# Nanobody edits against an Aha1-like domain protein

The target is Activator of Hsp90 ATPase homologue 1/2-like C-terminal domain-containing protein.

Target sequence: MKNDSLRSIVFQQQMPYPPERIWRALTEAPLIAQWLYENDFQPAAGHRFNFRGKPRPHWNGIIDGQVLFVEPNKRLLYDWNASGEEAEQGLKTVVAWTLTRVDGDATLVRMEQSGFRSEDEAKGPSYGWERLFTNLERVIGSGTPQA

Starting nanobody, numbered sequentially along the chain: QVQLVESGGGLVQPGGSLRLSCAASGFTSSGYTIRFMGWFRQAPGQGLEAVAAIRTFDGVTYYADSVKGRFTISRDNSKNTLYLQMNSLRAEDTAVYYCAAWVVRRSGPYRRDLYWGQGTLVTVSS

Predicted complex (target, then binder):
Amino acid sequence: MKNDSLRSIVFQQQMPYPPERIWRALTEAPLIAQWLYENDFQPAAGHRFNFRGKPRPHWNGIIDGQVLFVEPNKRLLYDWNASGEEAEQGLKTVVAWTLTRVDGDATLVRMEQSGFRSEDEAKGPSYGWERLFTNLERVIGSGTPQA
Amino acid sequence: QVQLVESGGGLVQPGGSLRLSCAASGFTSSGYTIRFMGWFRQAPGQGLEAVAAIRTFDGVTYYADSVKGRFTISRDNSKNTLYLQMNSLRAEDTAVYYCAAWVVRRSGPYRRDLYWGQGTLVTVSS
Repeated sequence: MKNDSLRSIVFQQQMPYPPERIWRALTEAPLIAQWLYENDFQPAAGHRFNFRGKPRPHWNGIIDGQVLFVEPNKRLLYDWNASGEEAEQGLKTVVAWTLTRVDGDATLVRMEQSGFRSEDEAKGPSYGWERLFTNLERVIGSGTPQA
Repeated sequence: QVQLVESGGGLVQPGGSLRLSCAASGFTSSGYTIRFMGWFRQAPGQGLEAVAAIRTFDGVTYYADSVKGRFTISRDNSKNTLYLQMNSLRAEDTAVYYCAAWVVRRSGPYRRDLYWGQGTLVTVSS
């Protein structure tokens, strides 16, 4: 385990869909709500938004974000930060999505979340993203086919 | 106190090159950690377009397709300066270019901020 890996987690999966189809699931608010959380996301640099999940014993359910970088069908960067009363002590991270077209009309989907202050801080997000990637692939597979 | 200052813009012919610089100051002394820096541009009558970004802790870069292969973002940590090397310039690259920094405060009330420079004009014209 490198010092840099203590500051980041990476999830990566090849999915049998073109980047354009995956991009819709990452950027359209109704689709994001199906696999991640309720939201007011728009893929425009500087746009502020939040993700609104169910509150849990140790989390108020709210993630604040701001879109940092958008390259359609290829790259999406945004903040992933604790919100409200949890903001001072909670997560202060960035999520980076990279979509790479591969042979067979498939896409390598990579998510990196960076900026964790310790390995312990990354444990919850690591567990969460494993399930969320499964949900993401399901939503992409059941969505409207891209011509 | 915190400040981003761009320089290096100007008039250039199609196919030419320019190097933009952005000096960042006051961030560390103000308790901020810069997580990303980037270049954005705005052509007359157009919205703001992301051009390139760099993640500061490991140097990973991101580029818009419209500039990939022609532009290179880099950062000199010793001088706290961001650069954009622009080669093979085209008329559609004409814009005001802005430097941006995404920061977090290391202690006290959490604050996530995006700071902008004032911009530098690049004109690509014969």

All structures and binding effects described here are computed, not measured.

## CDR2 and the target's strand surface

The main point about Tyr62Lys is that it weakens the predicted interaction. Binder Tyr62 lies against target Arg75 and Leu77, whereas the mutant cannot be placed reliably. Lysine probably gives up ring packing while bringing a positive charge near that arginine.

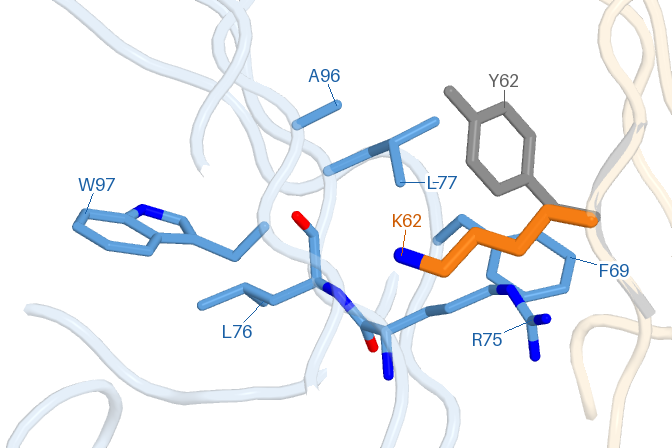
Tyr62Lys is overlaid on the earlier pose near target Arg75 and Leu77, with the old side chain gray, the new one orange and target residues blue. Throughout, dashed lines are the polar contacts of just the one model drawn; a bond that most other predictions lack is treated as absent in the text.

## CDR1 and CDR3 around target Asp79 and Lys92

As for Arg35Asp + Arg112Ser, this mutant is predicted to bind more tightly and becomes the baseline. Binder position 35 loses its hydrogen bond to the target Lys92 backbone. Ser112 replaces a salt bridge to target Asp79 with a hydrogen bond and removes a positive charge near target Arg48. Binder Trp102 also gains contacts with target Asp79 and Val94. Neither edit can be credited alone.

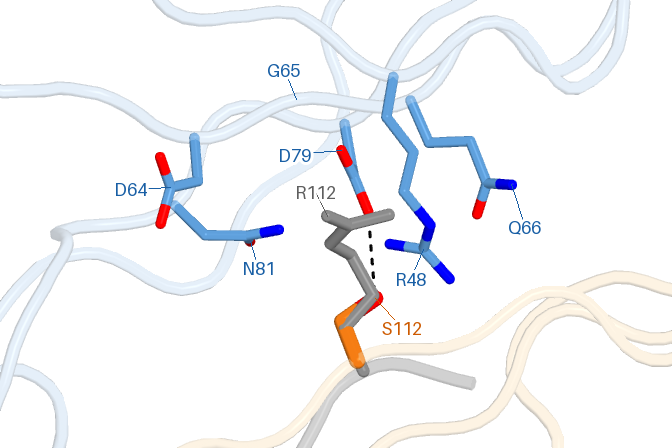
Arg112Ser is shown with target Arg48, Asp79 and Asn81.

With Trp102Glu introduced, computed affinity falls sharply. Binder Trp102 rests on target Leu68, Asp79 and Val94 and hydrogen-bonds to the aspartate. The mutant has no dependable pose, plausibly because glutamate removes a broad nonpolar surface and sets one acid beside another.

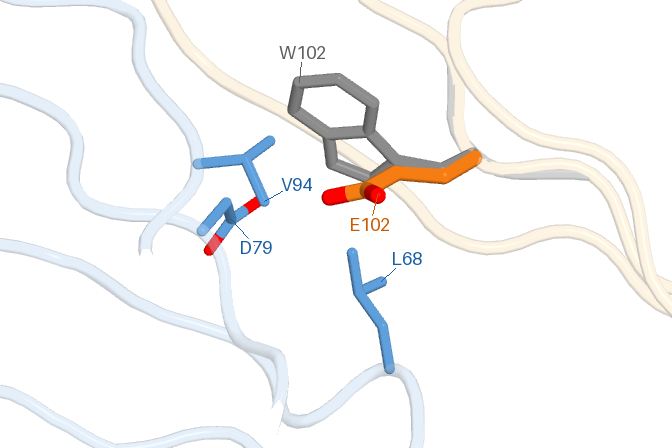
Trp102Glu is overlaid on the earlier pose near target Leu68, Asp79 and Val94.

Arg111Ile + Ser112Arg weakens the modelled interaction. Binder position 111, previously without a stable contact, only grazes target Arg48. Arg112 regains its salt bridge to target Asp79 and adds a backbone hydrogen bond to Arg48. However, binder Trp102 loses target Asp79 and Val94, which may outweigh those gains.

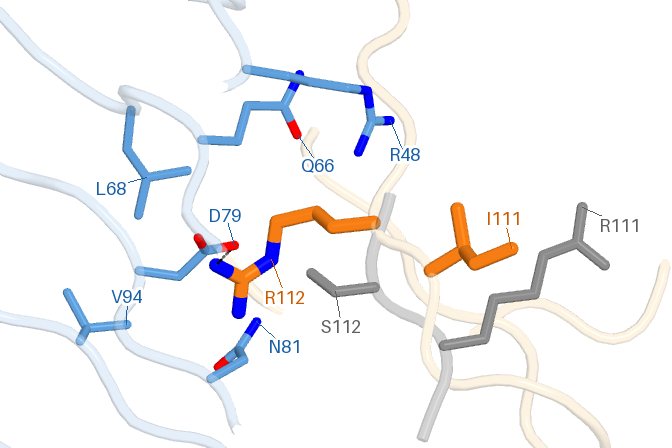
Arg111Ile + Ser112Arg is shown with target Arg48, Asp79 and Val94.

In the case of Thr33Arg, binding is predicted to be looser. Binder Thr33 has no lasting target contact, and arginine merely brushes target Lys92, while binder Arg111 now sits near target Arg48. Both pairings bring positive charges together, a possible cause.

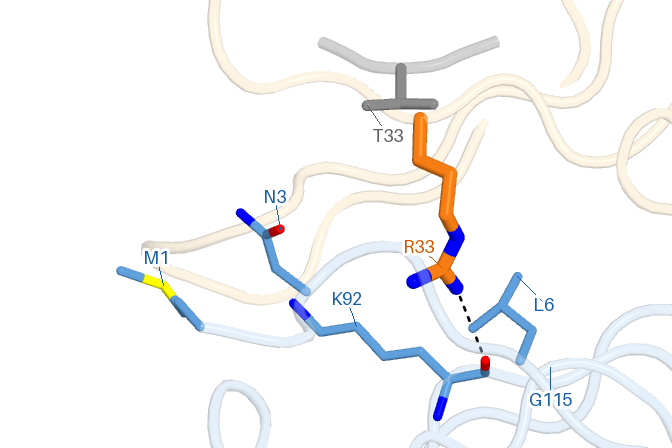
Thr33Arg appears with target Asn3, Leu6 and Lys92.

With Asp35Lys in place, expected affinity falls. Neither side chain holds a target contact, and binder Phe57 gains one with target Leu6, so the contacts do not explain the loss.

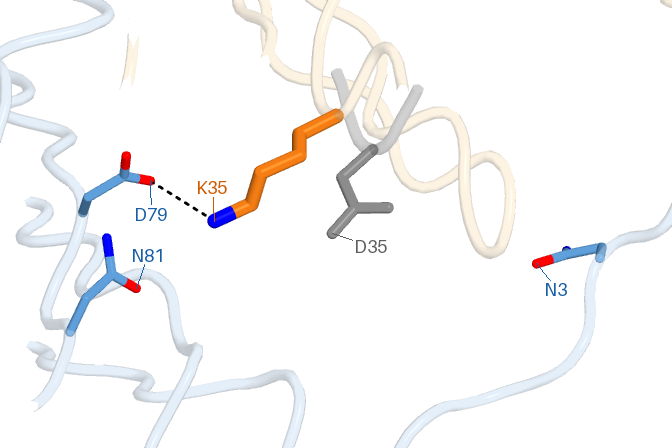
Asp35Lys is shown with target Asn3, Asp79 and Asn81.

Asp35Tyr + Arg111Ile greatly strengthens the predicted interaction, and both edits enter the baseline. Unlike aspartate, binder Tyr35 reaches the target, hydrogen-bonding to Asp79 and lying against it, Lys92 and Val94. Binder Phe36 and Phe57 gain nonpolar contacts, while Trp102 leaves target Asp79 and Val94 and lies along Gln66, Val67 and Leu68. Position 111 has no stable contact before or after, so tyrosine is the likelier contributor, though this mutant does not separate the edits.

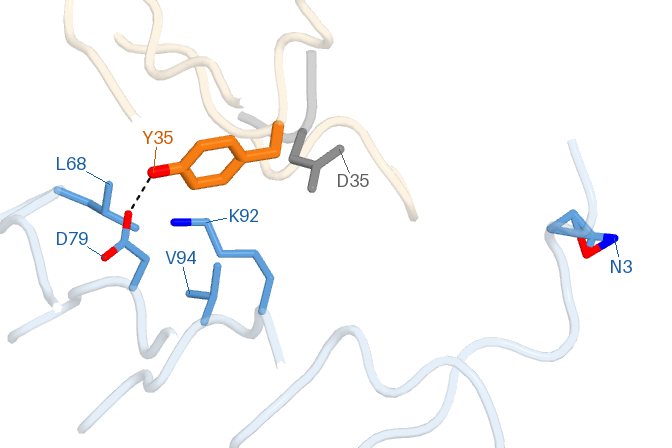
Asp35Tyr is shown with target Asp79, Lys92 and Val94.

## The CDR loops across the target's sheet

As for Tyr35Asp + Trp102Glu, the mutant is predicted to bind far more loosely. It removes the binder rings that cover target Asp79, Val94 and Leu68, and its placement is uncertain. Small acidic side chains seem poorly suited to this partly nonpolar patch around an aspartate.

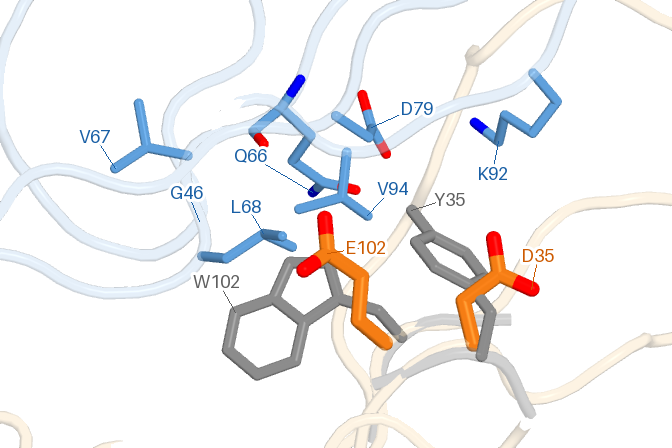
Tyr35Asp + Trp102Glu is overlaid on the earlier pose near target Leu68, Asp79 and Val94.

With Trp102Glu + Val104Ile introduced, computed affinity drops steeply. In the baseline, binder Trp102 hydrogen-bonds to the target Val67 backbone, and Val104 touches target Lys92. No reliable pose emerges for the mutant. The earlier result for Trp102Glu alone suggests that it drives the loss, leaving the effect of isoleucine unknown.

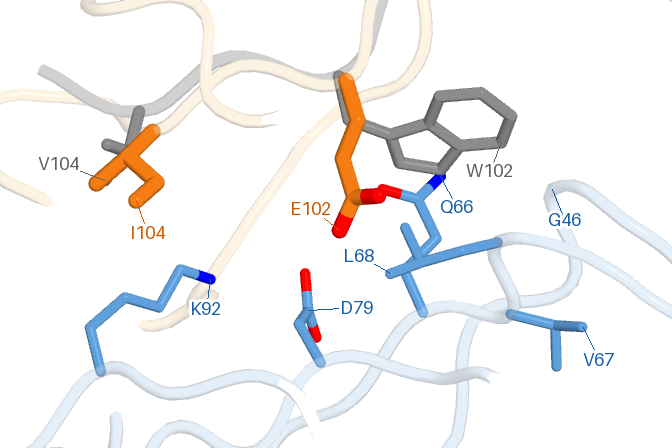
Trp102Glu + Val104Ile is overlaid on the earlier pose near target Val67, Leu68 and Lys92.

The effect of Ser112Arg + Asp113Ser is a much weaker predicted interaction. Beforehand, the binder Ser112 backbone hydrogen-bonds to target Arg48, and Asp113 lightly touches target Arg48 and Gln66. The mutant's contacts are uncertain, but adding a positive charge while removing a negative one may be costly beside the target arginine.

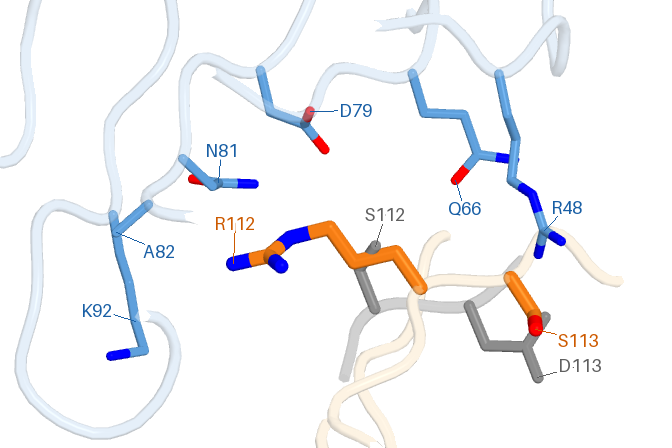
Ser112Arg + Asp113Ser appears with target Arg48, Gln66 and Asp79.

For Tyr35Asp + Arg55Lys, modelled binding is far looser. Binder Arg55 forms a salt bridge with target Glu112, hydrogen-bonds to Ser114 and rests on Val94. Lysine keeps the charge but may not span those partners, and the tyrosine ring at target Asp79 is removed too. The mutant lacks a trustworthy pose, and the two effects cannot be separated.

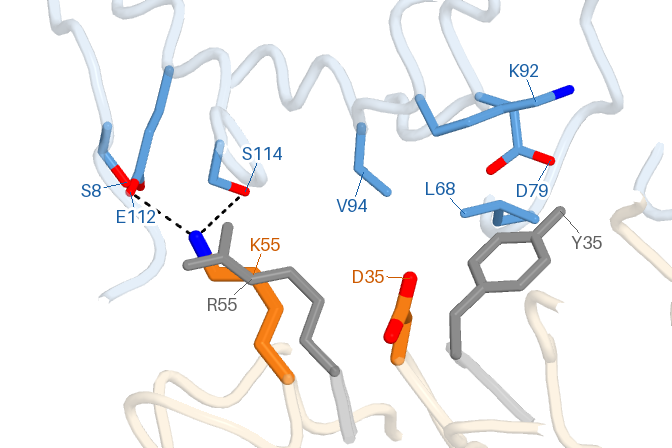
Tyr35Asp + Arg55Lys is shown with target Asp79, Val94, Glu112 and Ser114.

With Phe36Tyr + Arg55His in place, predicted affinity falls sharply, and the pose is again unresolved. Binder Phe36 sits among target Leu68, Phe69 and Leu77, where a hydroxyl may lack a partner. Histidine, shorter than arginine and mostly neutral, is unlikely to preserve the salt bridge to target Glu112. Either edit could be responsible.

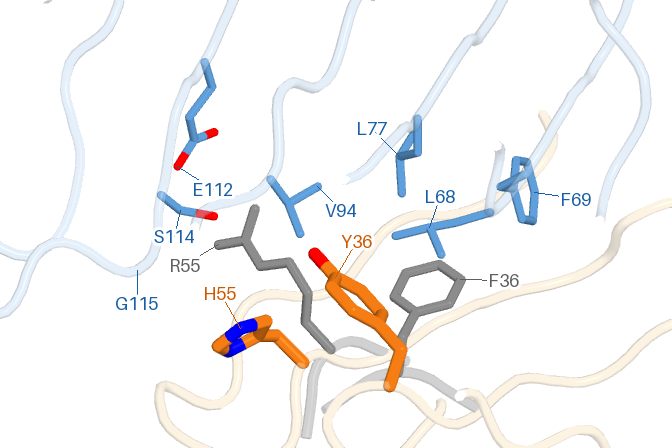
Phe36Tyr + Arg55His is shown with target Leu68, Phe69, Leu77 and Glu112.

## CDR3 and CDR1 from target Arg48 to Lys92

Tyr35Glu + Tyr110Phe greatly weakens the computed interaction. Binder Glu35 keeps none of the tyrosine's contacts, perhaps because target Asp79 repels it. Binder Tyr110 touches target Asn81, Gln89, Gly90 and Lys92 and hydrogen-bonds to the Gly90 backbone, whereas phenylalanine retains only Lys92. Binder Phe57 also loses target Val94 and Ser114.

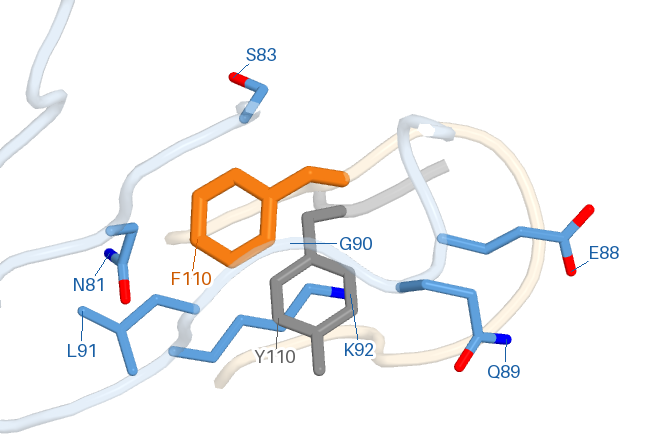
Tyr110Phe appears with target Asn81, Gln89, Gly90 and Lys92.

As for Ser112Arg alone, the mutant is predicted to bind more tightly and becomes the baseline. Binder Arg112 keeps the backbone hydrogen bond to target Arg48, adds packing against Asp64 and forms a salt bridge with Asp79. Here these gains apparently outweigh the nearby positive charge of target Arg48. The much poorer Ser112Arg + Asp113Ser mutant differs only at binder position 113, so that aspartate matters, possibly by balancing the charges.

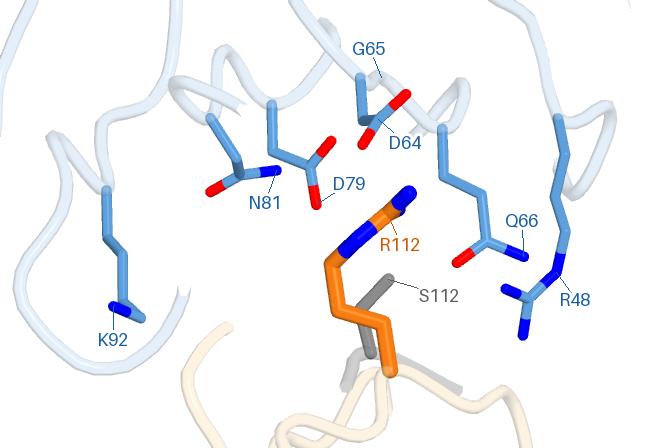
Ser112Arg is shown with target Arg48, Asp64 and Asp79.

With Arg112His introduced, expected affinity drops steeply. Binder His112 lies against target Arg48, Asp64, Gly65 and Gln66 and hydrogen-bonds to the Gly65 backbone. These contacts seem unable to replace the salt bridge to target Asp79.

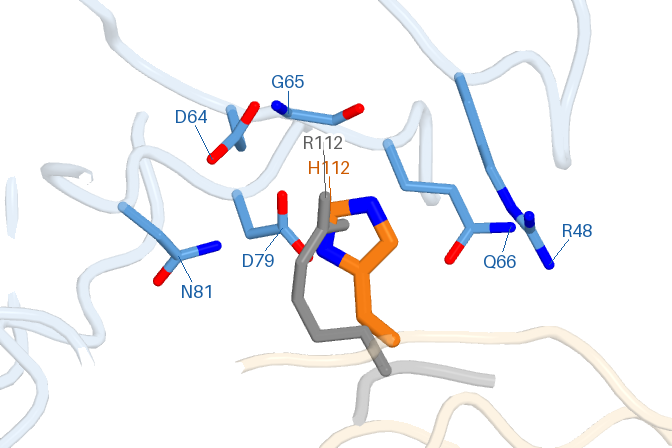
Arg112His is shown with target Arg48, Gly65, Gln66 and Asp79.

The effect of Tyr35Trp + Tyr110Leu is a much weaker predicted interaction. Binder Trp35 spreads over target Leu68, Asp79, Leu91 and Val94 but lacks tyrosine's hydrogen bond to Asp79. Binder Leu110 keeps target Ala87 and loses Lys92. Binder Phe36 also loses target Phe69 and Leu77, and Arg55 loses its salt bridge to target Glu112, suggesting that the edits disturb the wider fit.

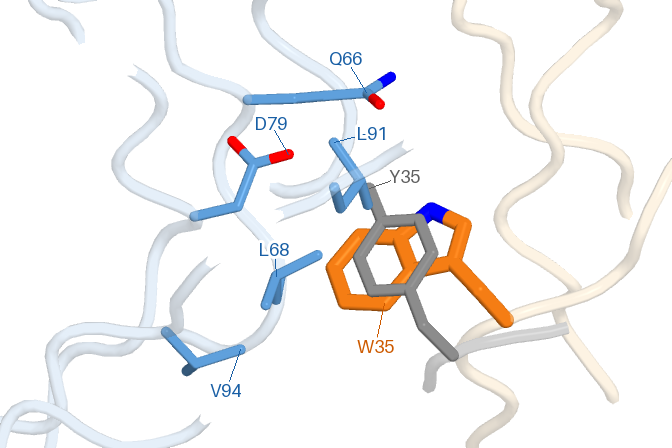
Tyr35Trp appears with target Leu68, Asp79, Leu91 and Val94.

## The whole interface

The best design is the baseline reached through Ser112Arg alone, and it is predicted to bind far more tightly than the starting nanobody. Because position 112 returns to arginine, its net edits are Arg35Tyr + Arg111Ile. It differs from the poorer Arg111Ile + Ser112Arg mutant only by tyrosine in place of aspartate at position 35, which isolates a benefit of that tyrosine.

Final sequence: QVQLVESGGGLVQPGGSLRLSCAASGFTSSGYTIYFMGWFRQAPGQGLEAVAAIRTFDGVTYYADSVKGRFTISRDNSKNTLYLQMNSLRAEDTAVYYCAAWVVRRSGPYIRDLYWGQGTLVTVSS

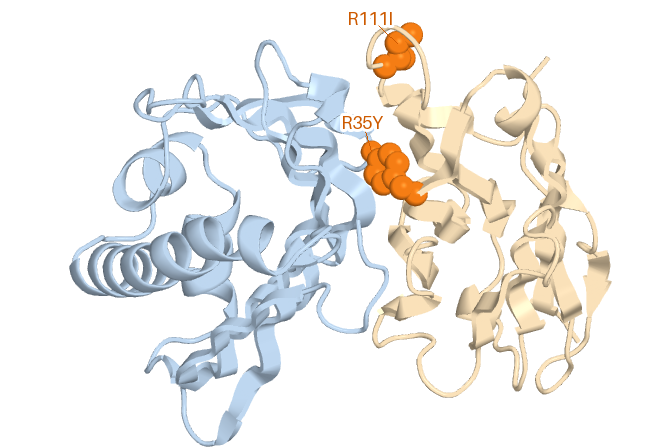
The final complex shows the target in pale blue and the binder in pale orange, with side chains that differ from the start as orange spheres.

The predictions favor aromatic side chains across this target's sheet, with polar groups matched to its charges. Binder position 35 does best as tyrosine, hydrogen-bonded to target Asp79. Single edits support tryptophan at binder position 102, over target Leu68, and tyrosine at 62, over target Leu77. With binder Tyr35 present, arginine is favored at 112, reaching target Asp79, along with aspartate at 113, paired with target Arg48.

Evidence for keeping binder Phe36 on the nonpolar patch, Arg55 at target Glu112 and Tyr110 against target Lys92 comes only from combined edits, and binder Ile111 has no demonstrated role. The predictions disfavor replacing interface rings with charged side chains, placing arginine at binder position 33 or lysine at 35, and trading a salt bridge or hydrogen bond to target Asp79 for broader packing.